# Reading side-chain replacements in a nanobody against TusB

The surface covered by this nanobody lies on the sulfurtransferase complex subunit TusB from Alcanivorax. It spans several helical segments and their neighbouring loops, mixing leucines, prolines and phenylalanines with polar and charged residues.

Target sequence: MLHLLGFSPDDDNTRQRFSALYTPGDICVFTDAGLLLATRLELKGDGYLLAHASLQLPDSALPVIDHAGLITLIAEHGPCTSWY

Starting nanobody (VHH): QWQLVESGGGLVQAGGSLRLSCTASGFTYPLIFTGWYRQTAGNEREWVAFILSNGGTLYADSVKGRFTISRDNAKNTVYLQMNSLKPEDTAVYYCAADDDYGSYFYDYEIYWGQGTPVTVSS

Structure prediction before any mutation:
Amino acid sequence: MLHLLGFSPDDDNTRQRFSALYTPGDICVFTDAGLLLATRLELKGDGYLLAHASLQLPDSALPVIDHAGLITLIAEHGPCTSWY
Amino acid sequence: QWQLVESGGGLVQAGGSLRLSCTASGFTYPLIFTGWYRQTAGNEREWVAFILSNGGTLYADSVKGRFTISRDNAKNTVYLQMNSLKPEDTAVYYCAADDDYGSYFYDYEIYWGQGTPVTVSS
């Protein structure tokens, strides 16, 4: 399963619902306010940062993808759930 | 004891500008991000803009191109320059921050300021 994480860190409800579905091997793509979560989540599978042209995250080694890259991941890895 | 102190809110006409300030003090650990949320009566808080420790910035779609977040490290202060204000921007604006120590994904806590009200009249 592919997860698109766009919710902000203060959204406890969405964080808990995501955590209940997140399983080993799932792919995470961090976007918008969800980019702040990338340094806190212990990944159980691959992770990606959805590009904002000028954005750098501190201490992140995750690969950066653009919108075309996200569409490719969805096509290759099946169901996508968006968390906002 | 840590503090986040907001200032700069007030009443402004649509099309006008305001600059909000948030000064951080008393934190034991460096801040990873500082930013702004806003809340209208009867609604949940929504994020507005963040600035990261490396200078990276994030904006909500509703404010892109109108709001600019910046930081003065010498003053430990983050600014939100709000231009082309609309009545929809009326809210209480909260400074928010996260440090690099104890916040975990499953038990994540953010530090909050007291809030500064902004009213945009039509």
């Amino acid at each position: 399963m592919l997860h698109l994480l766009g919710f902000s860190p203060d959204d406890d409800n969405t964080r808990q619902r995501f955590s209940a579905l997140y399983t080993p091997g799932d792919i995470c793509v961090f976007t918008d306010a969800g980019l702040l979560l990338a340094t806190r989540l212990e990944l159980k599978g691959d992770g990606y940062l959805l590009a904002h042209a000028s954005l750098q995250l501190p201490d992140s080694a995750l690969p950066v993808i653009d919108h075309a890259g996200l569409i490719t991941l969805i096509a290759e890895h099946g169901p996508c759930t968006s968390w906002y | 004891q840590w503090q986040l102190v907001e200032s700069g809110g007030g009443l402004v006409q649509a099309g006008g500008s305001l600059r909000l300030s948030c000064t951080a003090s008393g934190f034991t650990y460096p801040l990873i991000f500082t930013g702004w949320y806003r809340q209208t009566a009867g609604n949940e808080r929504e994020w507005v803009a963040f600035i990261l420790s490396n200078g990276g910035t994030l904006y909500a779609d509703s404010v892109k191109g109108r709001f600019t977040i910046s930081r003065d490290n010498a003053k430990n202060t983050v600014y939100l320059q709000m231009n082309s204000l609309k009545p929809e921007d009326t809210a209480v604006y909260y400074c928010a921050a996260d440090d690099d120590y104890g916040s975990y994904f499953y038990d994540y806590e953010i530090y909050w300021g007291q809030g500064t009200p902004v009213t945009v009249s039509s």

All structures and binding outcomes here were computed rather than measured. Residues are numbered sequentially along each chain, without an antibody numbering scheme.

Each candidate was made from the parent sequence, meaning the best design so far, and its replacements were carried forward only if predicted binding improved. The starting nanobody could not be placed reliably on TusB.

## 1. I32V+D99G

The predicted verdict on I32V+D99G was that binding worsened. The replacements shortened a hydrophobic side chain in CDR1 and exchanged a CDR3 acid for flexible glycine. Neither parent nor candidate had a dependable pose, so no contact could explain the loss.

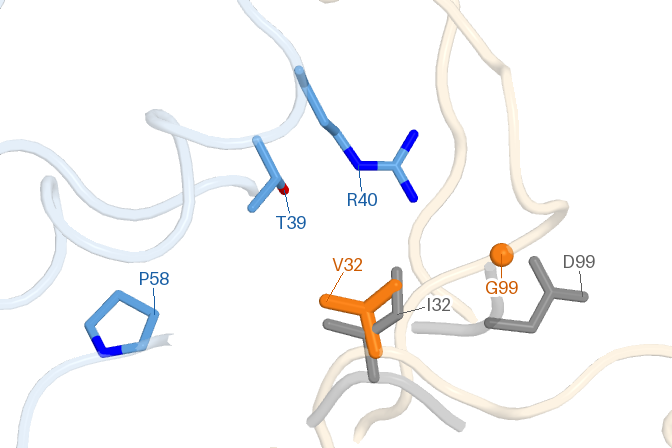
I32V+D99G is shown with target Thr39, Arg40 and Pro58, with old side chains in gray, new ones in orange and target residues in blue. Dashes in these pictures mark polar contacts in a single prediction; the discussion ignores those that don't recur across predictions.

## 2. S53K+L58I+S103Y

Binding was modelled for S53K+L58I+S103Y, and the combination hurt it. CDR2 gained a positive charge and a differently branched aliphatic residue, while CDR3 gained an aromatic ring. The placement remained uncertain, and the three effects could not be separated.

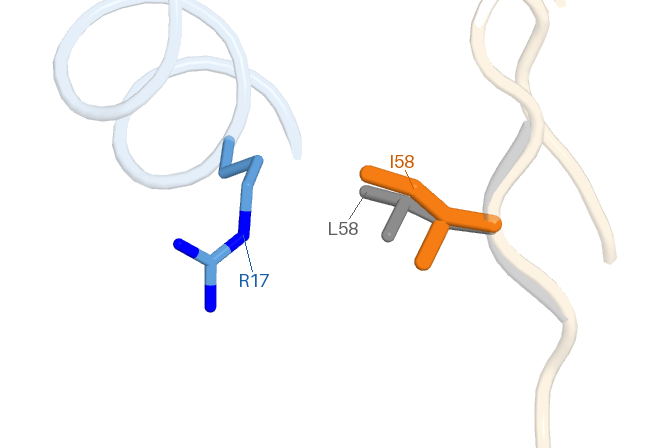
L58I is shown with target Arg17, the parent overlaid on the candidate's pose.

## 3. L52M+S103E

In silico, L52M+S103E left affinity about the same. Unlike its parent, this candidate had interpretable contacts: Met52 in CDR2 rested against target Leu36 and Pro58, and Glu103 in CDR3 just grazed target Arg40. Methionine suits such nonpolar neighbours, but the pair brought no clear advantage and was not kept.

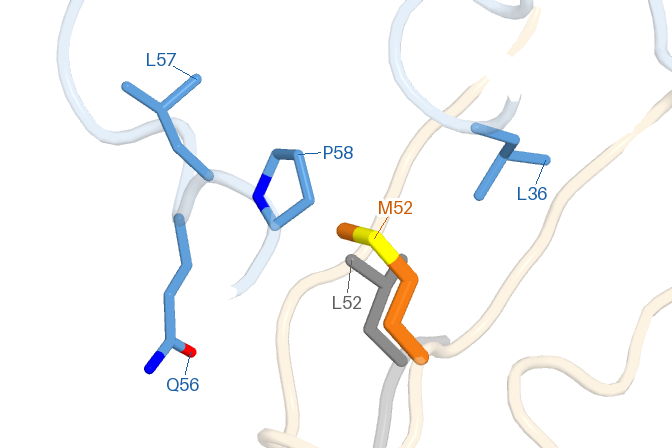
L52M is shown with target Leu36, Gln56, Leu57 and Pro58.

## 4. S53R+L58D+F105I

Given S53R+L58D+F105I, predicted binding to TusB dropped. Two charges entered CDR2, one in place of a hydrophobic leucine, and CDR3 lost an aromatic ring. Reduced nonpolar surface may have mattered, but there was no trustworthy geometry to test that idea.

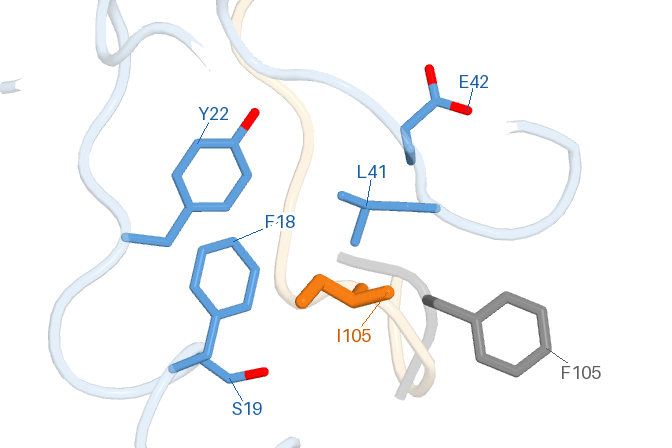
F105I is shown with target Phe18, Tyr22 and Leu41, the parent overlaid on the candidate's pose.

## 5. L58K+D99E

For L58K+D99E, the computed verdict was weaker binding. Lysine put a positive charge at a hydrophobic CDR2 position, and glutamate lengthened a CDR3 acid by one methylene group. With both complexes uncertain, the cause stayed open.

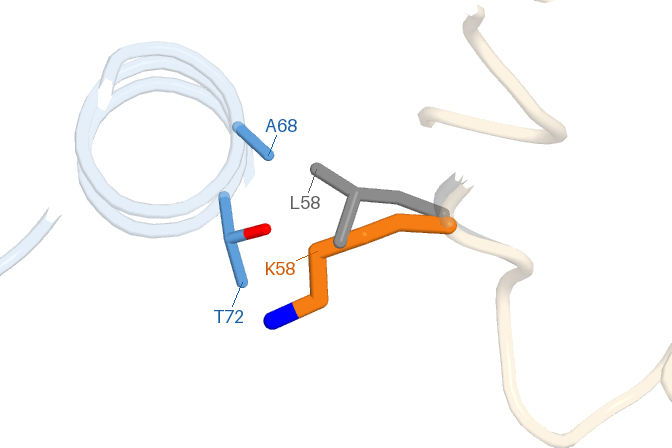
L58K is shown with target Ala68 and Thr72, the parent overlaid on the candidate's pose.

## 6. I32D+Y108Q

Evaluation of I32D+Y108Q predicted that the pair hurt binding. Both replacements traded packing surface for polarity, through an acid in CDR1 and an amide in CDR3. The nanobody still had no settled position from which to read their effects.

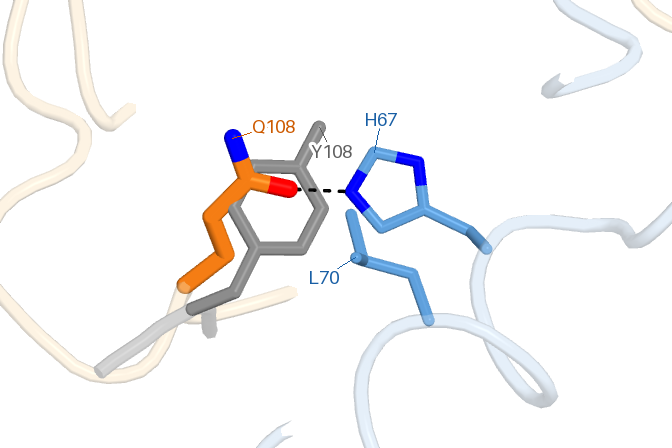
Y108Q is shown with target His67 and Leu70, the parent overlaid on the candidate's pose.

## 7. D98E+Y108H

D98E+Y108H was expected to lower affinity for TusB. Within CDR3, one replacement moved a negative charge farther from the backbone and the other installed a smaller, more polar ring. No reliable contacts were available to account for the decline.

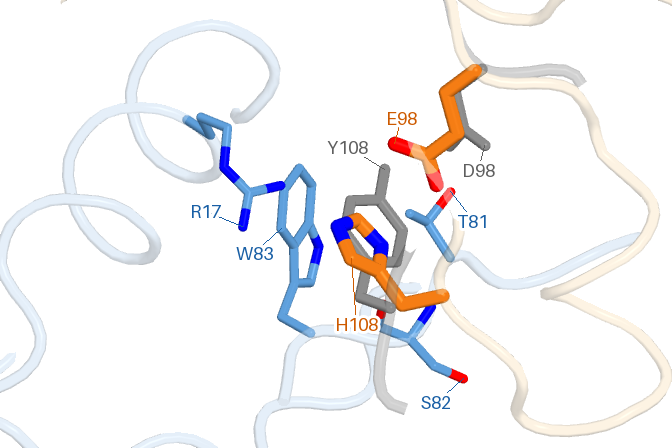
D98E+Y108H is shown with target Arg17, Thr81, Ser82 and Trp83, the parent overlaid on the candidate's pose.

## 8. Y106D

With Y106D, modelled binding stayed roughly level. Exchanging a CDR3 tyrosine for a small acid is a substantial chemical change, but neither version docked convincingly. The tie therefore said little about what this position might contribute to a well-formed interface.

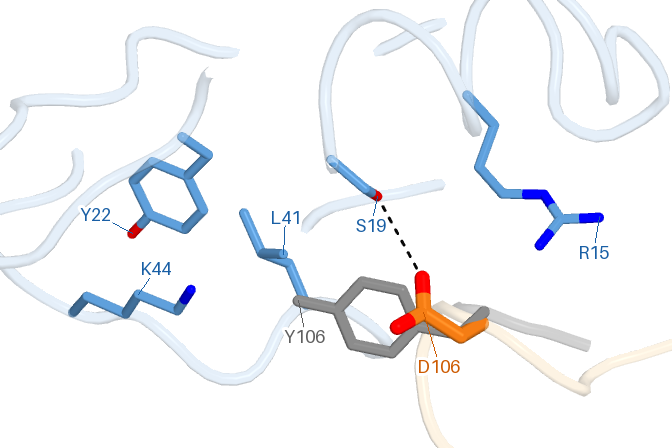
Y106D is shown with target Arg15, Ser19, Tyr22, Leu41 and Lys44.

## 9. F33L

The verdict on F33L was poorer predicted binding. This CDR1 position stayed hydrophobic but lost its ring, which suggested that size or aromatic shape was useful there. The poses were too uncertain to identify a partner, and the starting design remained the parent sequence.

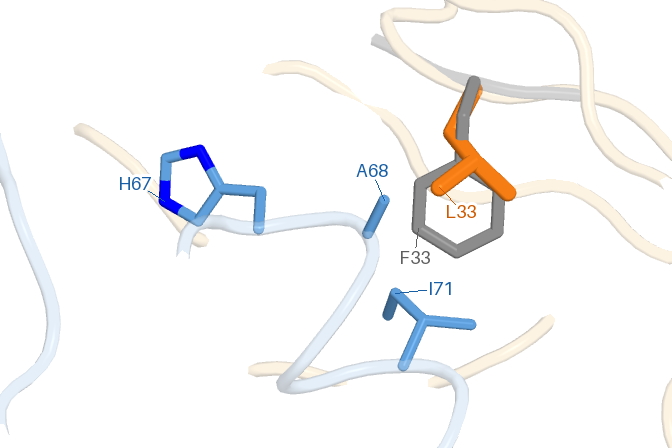
F33L is shown with target His67, Ala68 and Ile71, the parent overlaid on the candidate's pose.

## 10. F33Y+L58I+Y106E

Binding was computed for F33Y+L58I+Y106E, and the combination helped. Where the parent had lacked a credible placement, Tyr33 in CDR1 now lay against target Pro9 and Leu36, and Ile58 in CDR2 met the same leucine. Glu106 in CDR3 was linked to target Arg15 by a backbone hydrogen bond.

A ring against proline and an aliphatic chain against leucine are both good ways to bury nonpolar surface. No single replacement could take the credit, however, and L58I had also appeared in unsuccessful candidate 2. All three entered the parent sequence.

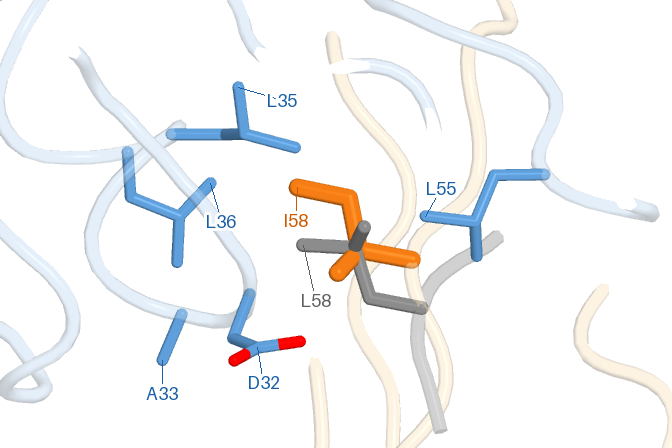
L58I is shown with target Asp32, Ala33, Leu35, Leu36 and Leu55.

## 11. I58L

In silico, the reversal I58L made little difference to affinity. Binder Ile58 had touched target Leu36, whereas leucine reached both Leu36 and Leu55. Elsewhere, framework Trp47 lost its contact with target Asp32.

Either isomer apparently suited this leucine-rich patch, which pointed to F33Y, Y106E or both as the source of the preceding gain. The parent sequence kept Ile58.

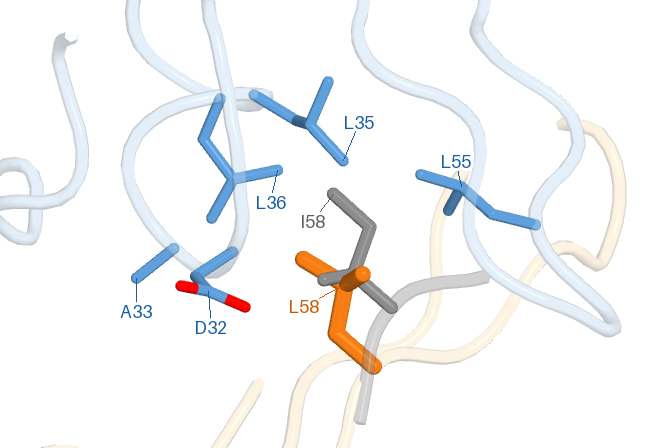
I58L is shown with target Asp32, Ala33, Leu35, Leu36 and Leu55.

## 12. Y104T

Given Y104T, predicted binding rose. Neither tyrosine nor threonine at this CDR3 position made a persistent contact with TusB, but binder Ile110 gained packing against target Pro9. The smaller, beta-branched residue may have helped the loop settle, an indirect effect that the contacts alone could not establish. Thr104 was carried forward.

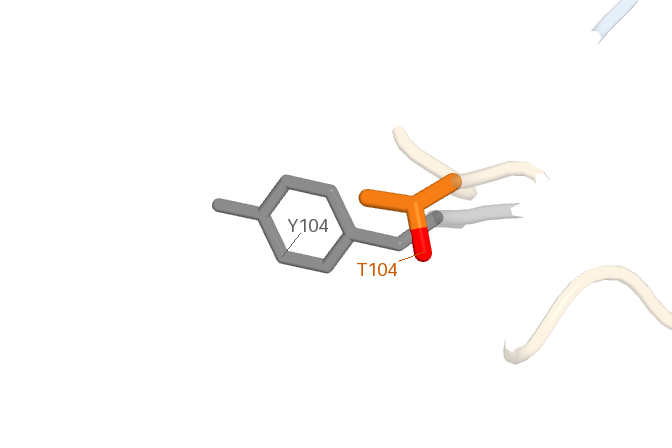
Y104T is shown with no target residue close enough to be drawn.

## 13. F50R+S103R+F105Y

The computed verdict on F50R+S103R+F105Y was far weaker binding. In the parent, Phe50 in CDR2 lay against target Leu36, and Ser103 in CDR3 had a backbone hydrogen bond to target Arg40. Binder Phe105 nestled among target Arg15, Phe18, Leu37, Arg40 and Leu41, with a backbone hydrogen bond to Arg15.

The candidate no longer docked reliably. Each replacement offered a plausible cause: a charge beside a leucine, an arginine facing another arginine, or a hydroxyl in a largely nonpolar pocket. Their shares could not be distinguished.

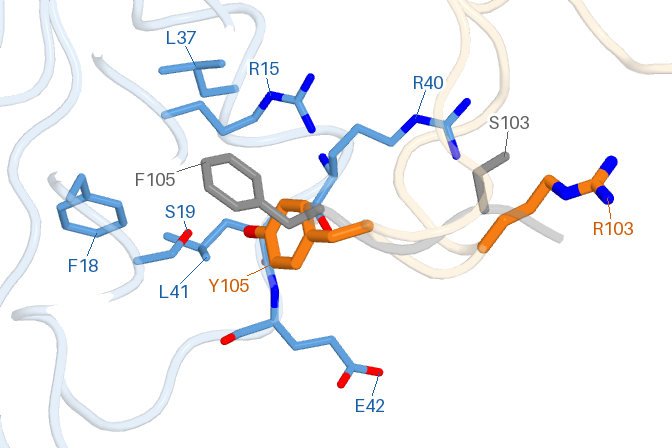
S103R+F105Y is shown with target Arg15, Phe18, Leu37 and Arg40, the candidate overlaid on the parent's pose.

## 14. L52E

Binding was evaluated for L52E, which was predicted to hurt it severely. Leu52 in CDR2 had packed against target Leu36, and with glutamate the complex lost its defined arrangement. This lone replacement implicated position 52 directly. A carboxylate probably paid too much to shed its water beside a hydrophobic surface.

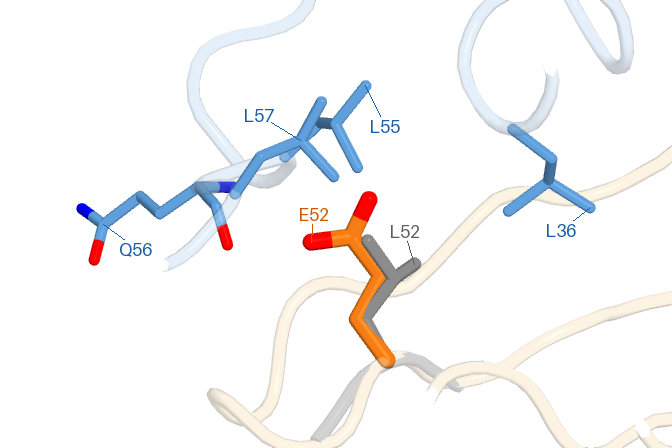
L52E is shown with target Leu36, Leu55, Gln56 and Leu57, the candidate overlaid on the parent's pose.

## 15. I58Y+F105V

I58Y+F105V was expected to lower affinity sharply. In the current parent, binder Ile58 touched target Leu35, Leu36 and Leu55, while binder Phe105 occupied the site between target Arg15 and Arg40. The candidate had no dependable pose. Valine may have underfilled that site, or tyrosine may have crowded the leucine patch, but neither was tested alone.

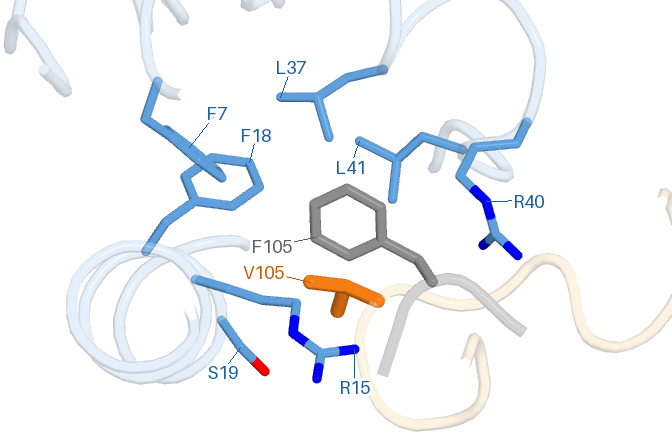
F105V is shown with target Arg15, Phe18, Leu37, Arg40 and Leu41.

## 16. L52F+S103Y

With L52F+S103Y, modelled binding rose greatly. Binder Leu52 had reached only target Leu36, whereas Phe52 also covered Thr39, Leu57 and Pro58. Binder Tyr103 kept the backbone hydrogen bond to target Arg40 seen with serine.

Contacts shifted elsewhere too. Binder Ile32 gained packing against target Pro58, and framework Tyr37 left target Asp10 for a hydrogen bond to Ser8. There were apparent costs: binder Arg45 lost its salt bridge to target Asp10, and binder Asp100 approached the like charge of target Asp59.

Broader nonpolar coverage by Phe52 was an attractive explanation, consistent with glutamate's poor showing there, although no candidate isolated it. Both replacements joined the parent sequence.

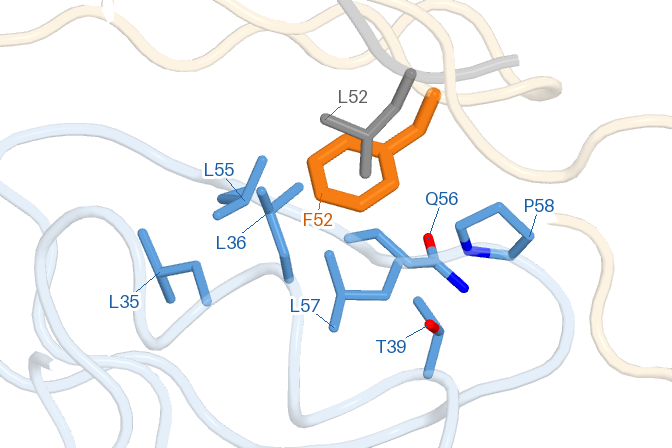
L52F is shown with target Leu36, Thr39, Leu57 and Pro58.

## 17. F52V+D98W+Y108W

For F52V+D98W+Y108W, the predicted verdict was much worse binding. Val52 in CDR2 retained only target Pro58 among phenylalanine's partners. In CDR3, Trp98 touched target Pro9 but gave up aspartate's salt bridge to target Arg40. Binder Trp108 kept tyrosine's packing against target Pro9, Arg15 and Arg40 and added Leu37, but lost the backbone hydrogen bond to Arg15.

Binder Ile32 also parted from target Thr39 and Pro58, and binder Asn54 lost its hydrogen bond to the backbone of target Gln56. New contacts from binder Tyr33, Tyr37 and Trp47 evidently did not compensate. The lost packing and charge pairing may both have contributed.

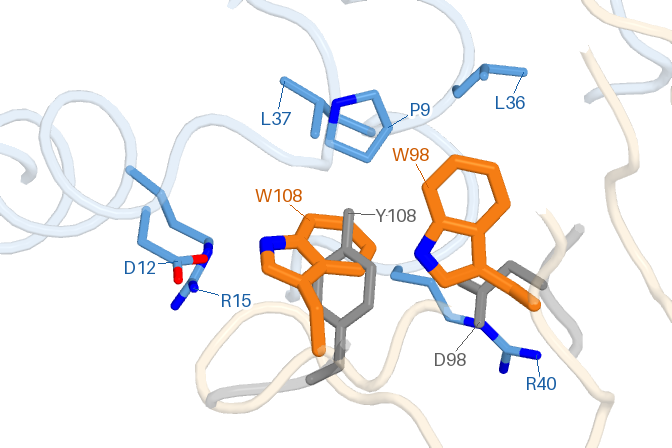
D98W+Y108W is shown with target Pro9, Arg15, Leu37 and Arg40.

## 18. Y103W

In silico, Y103W left affinity essentially unchanged. Tryptophan preserved this CDR3 position's backbone hydrogen bond to target Arg40, suggesting that the contact did not depend on which ring was present. Binder Asp100 no longer sat close to target Asp59, but without a clear benefit. Tyr103 stayed.

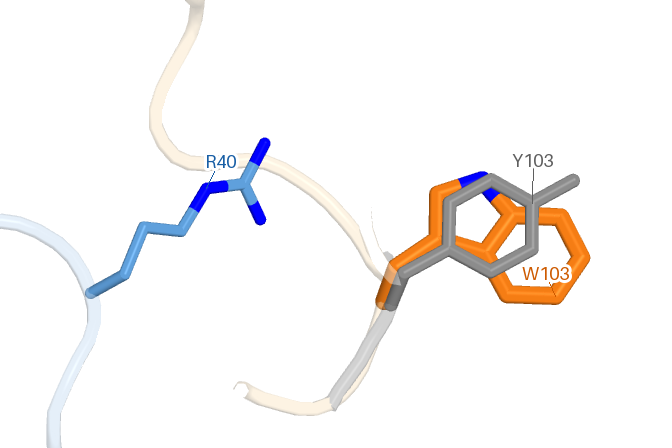
Y103W is shown with target Arg40.

## The resulting design and what TusB wants from a binder

Candidate 16 was the best overall, with a confidently modelled interface and far better predicted binding than the start. It carried F33Y+L52F+L58I+S103Y+Y104T+Y106E.

Final sequence: QWQLVESGGGLVQAGGSLRLSCTASGFTYPLIYTGWYRQTAGNEREWVAFIFSNGGTIYADSVKGRFTISRDNAKNTVYLQMNSLKPEDTAVYYCAADDDYGYTFEDYEIYWGQGTPVTVSS

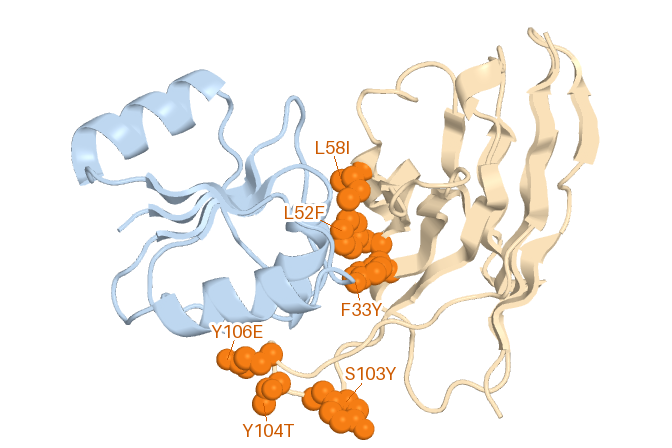
The whole final complex is shown with TusB in pale blue, the nanobody in pale orange and side chains that differ from the start as orange spheres.

The predictions favored a hydrophobic cover over target Leu36, built from binder Tyr33, Phe50, Phe52 and Ile58. In the best design, the ring at position 52 extended that cover toward target Thr39 and Pro58, which binder Ile32 also touched. Position 58 accepted either isoleucine or leucine.

Around target Arg15 and Arg40, the favored CDR3 combined aromatic packing from Phe105 and Tyr108 with salt bridges from Asp98 and Asp99 to Arg40. Binder position 103 took part through a backbone hydrogen bond and accepted tyrosine or tryptophan, while position 104 did better with threonine than tyrosine despite making no lasting contact.

The predictions argued most directly against an acid at binder position 52. With less certainty, because the replacements came in combinations, they also disfavored shrinking Phe52, altering Phe105, placing tyrosine at 58, introducing arginine at 50 or 103, and trading the Asp98 salt bridge for bulk.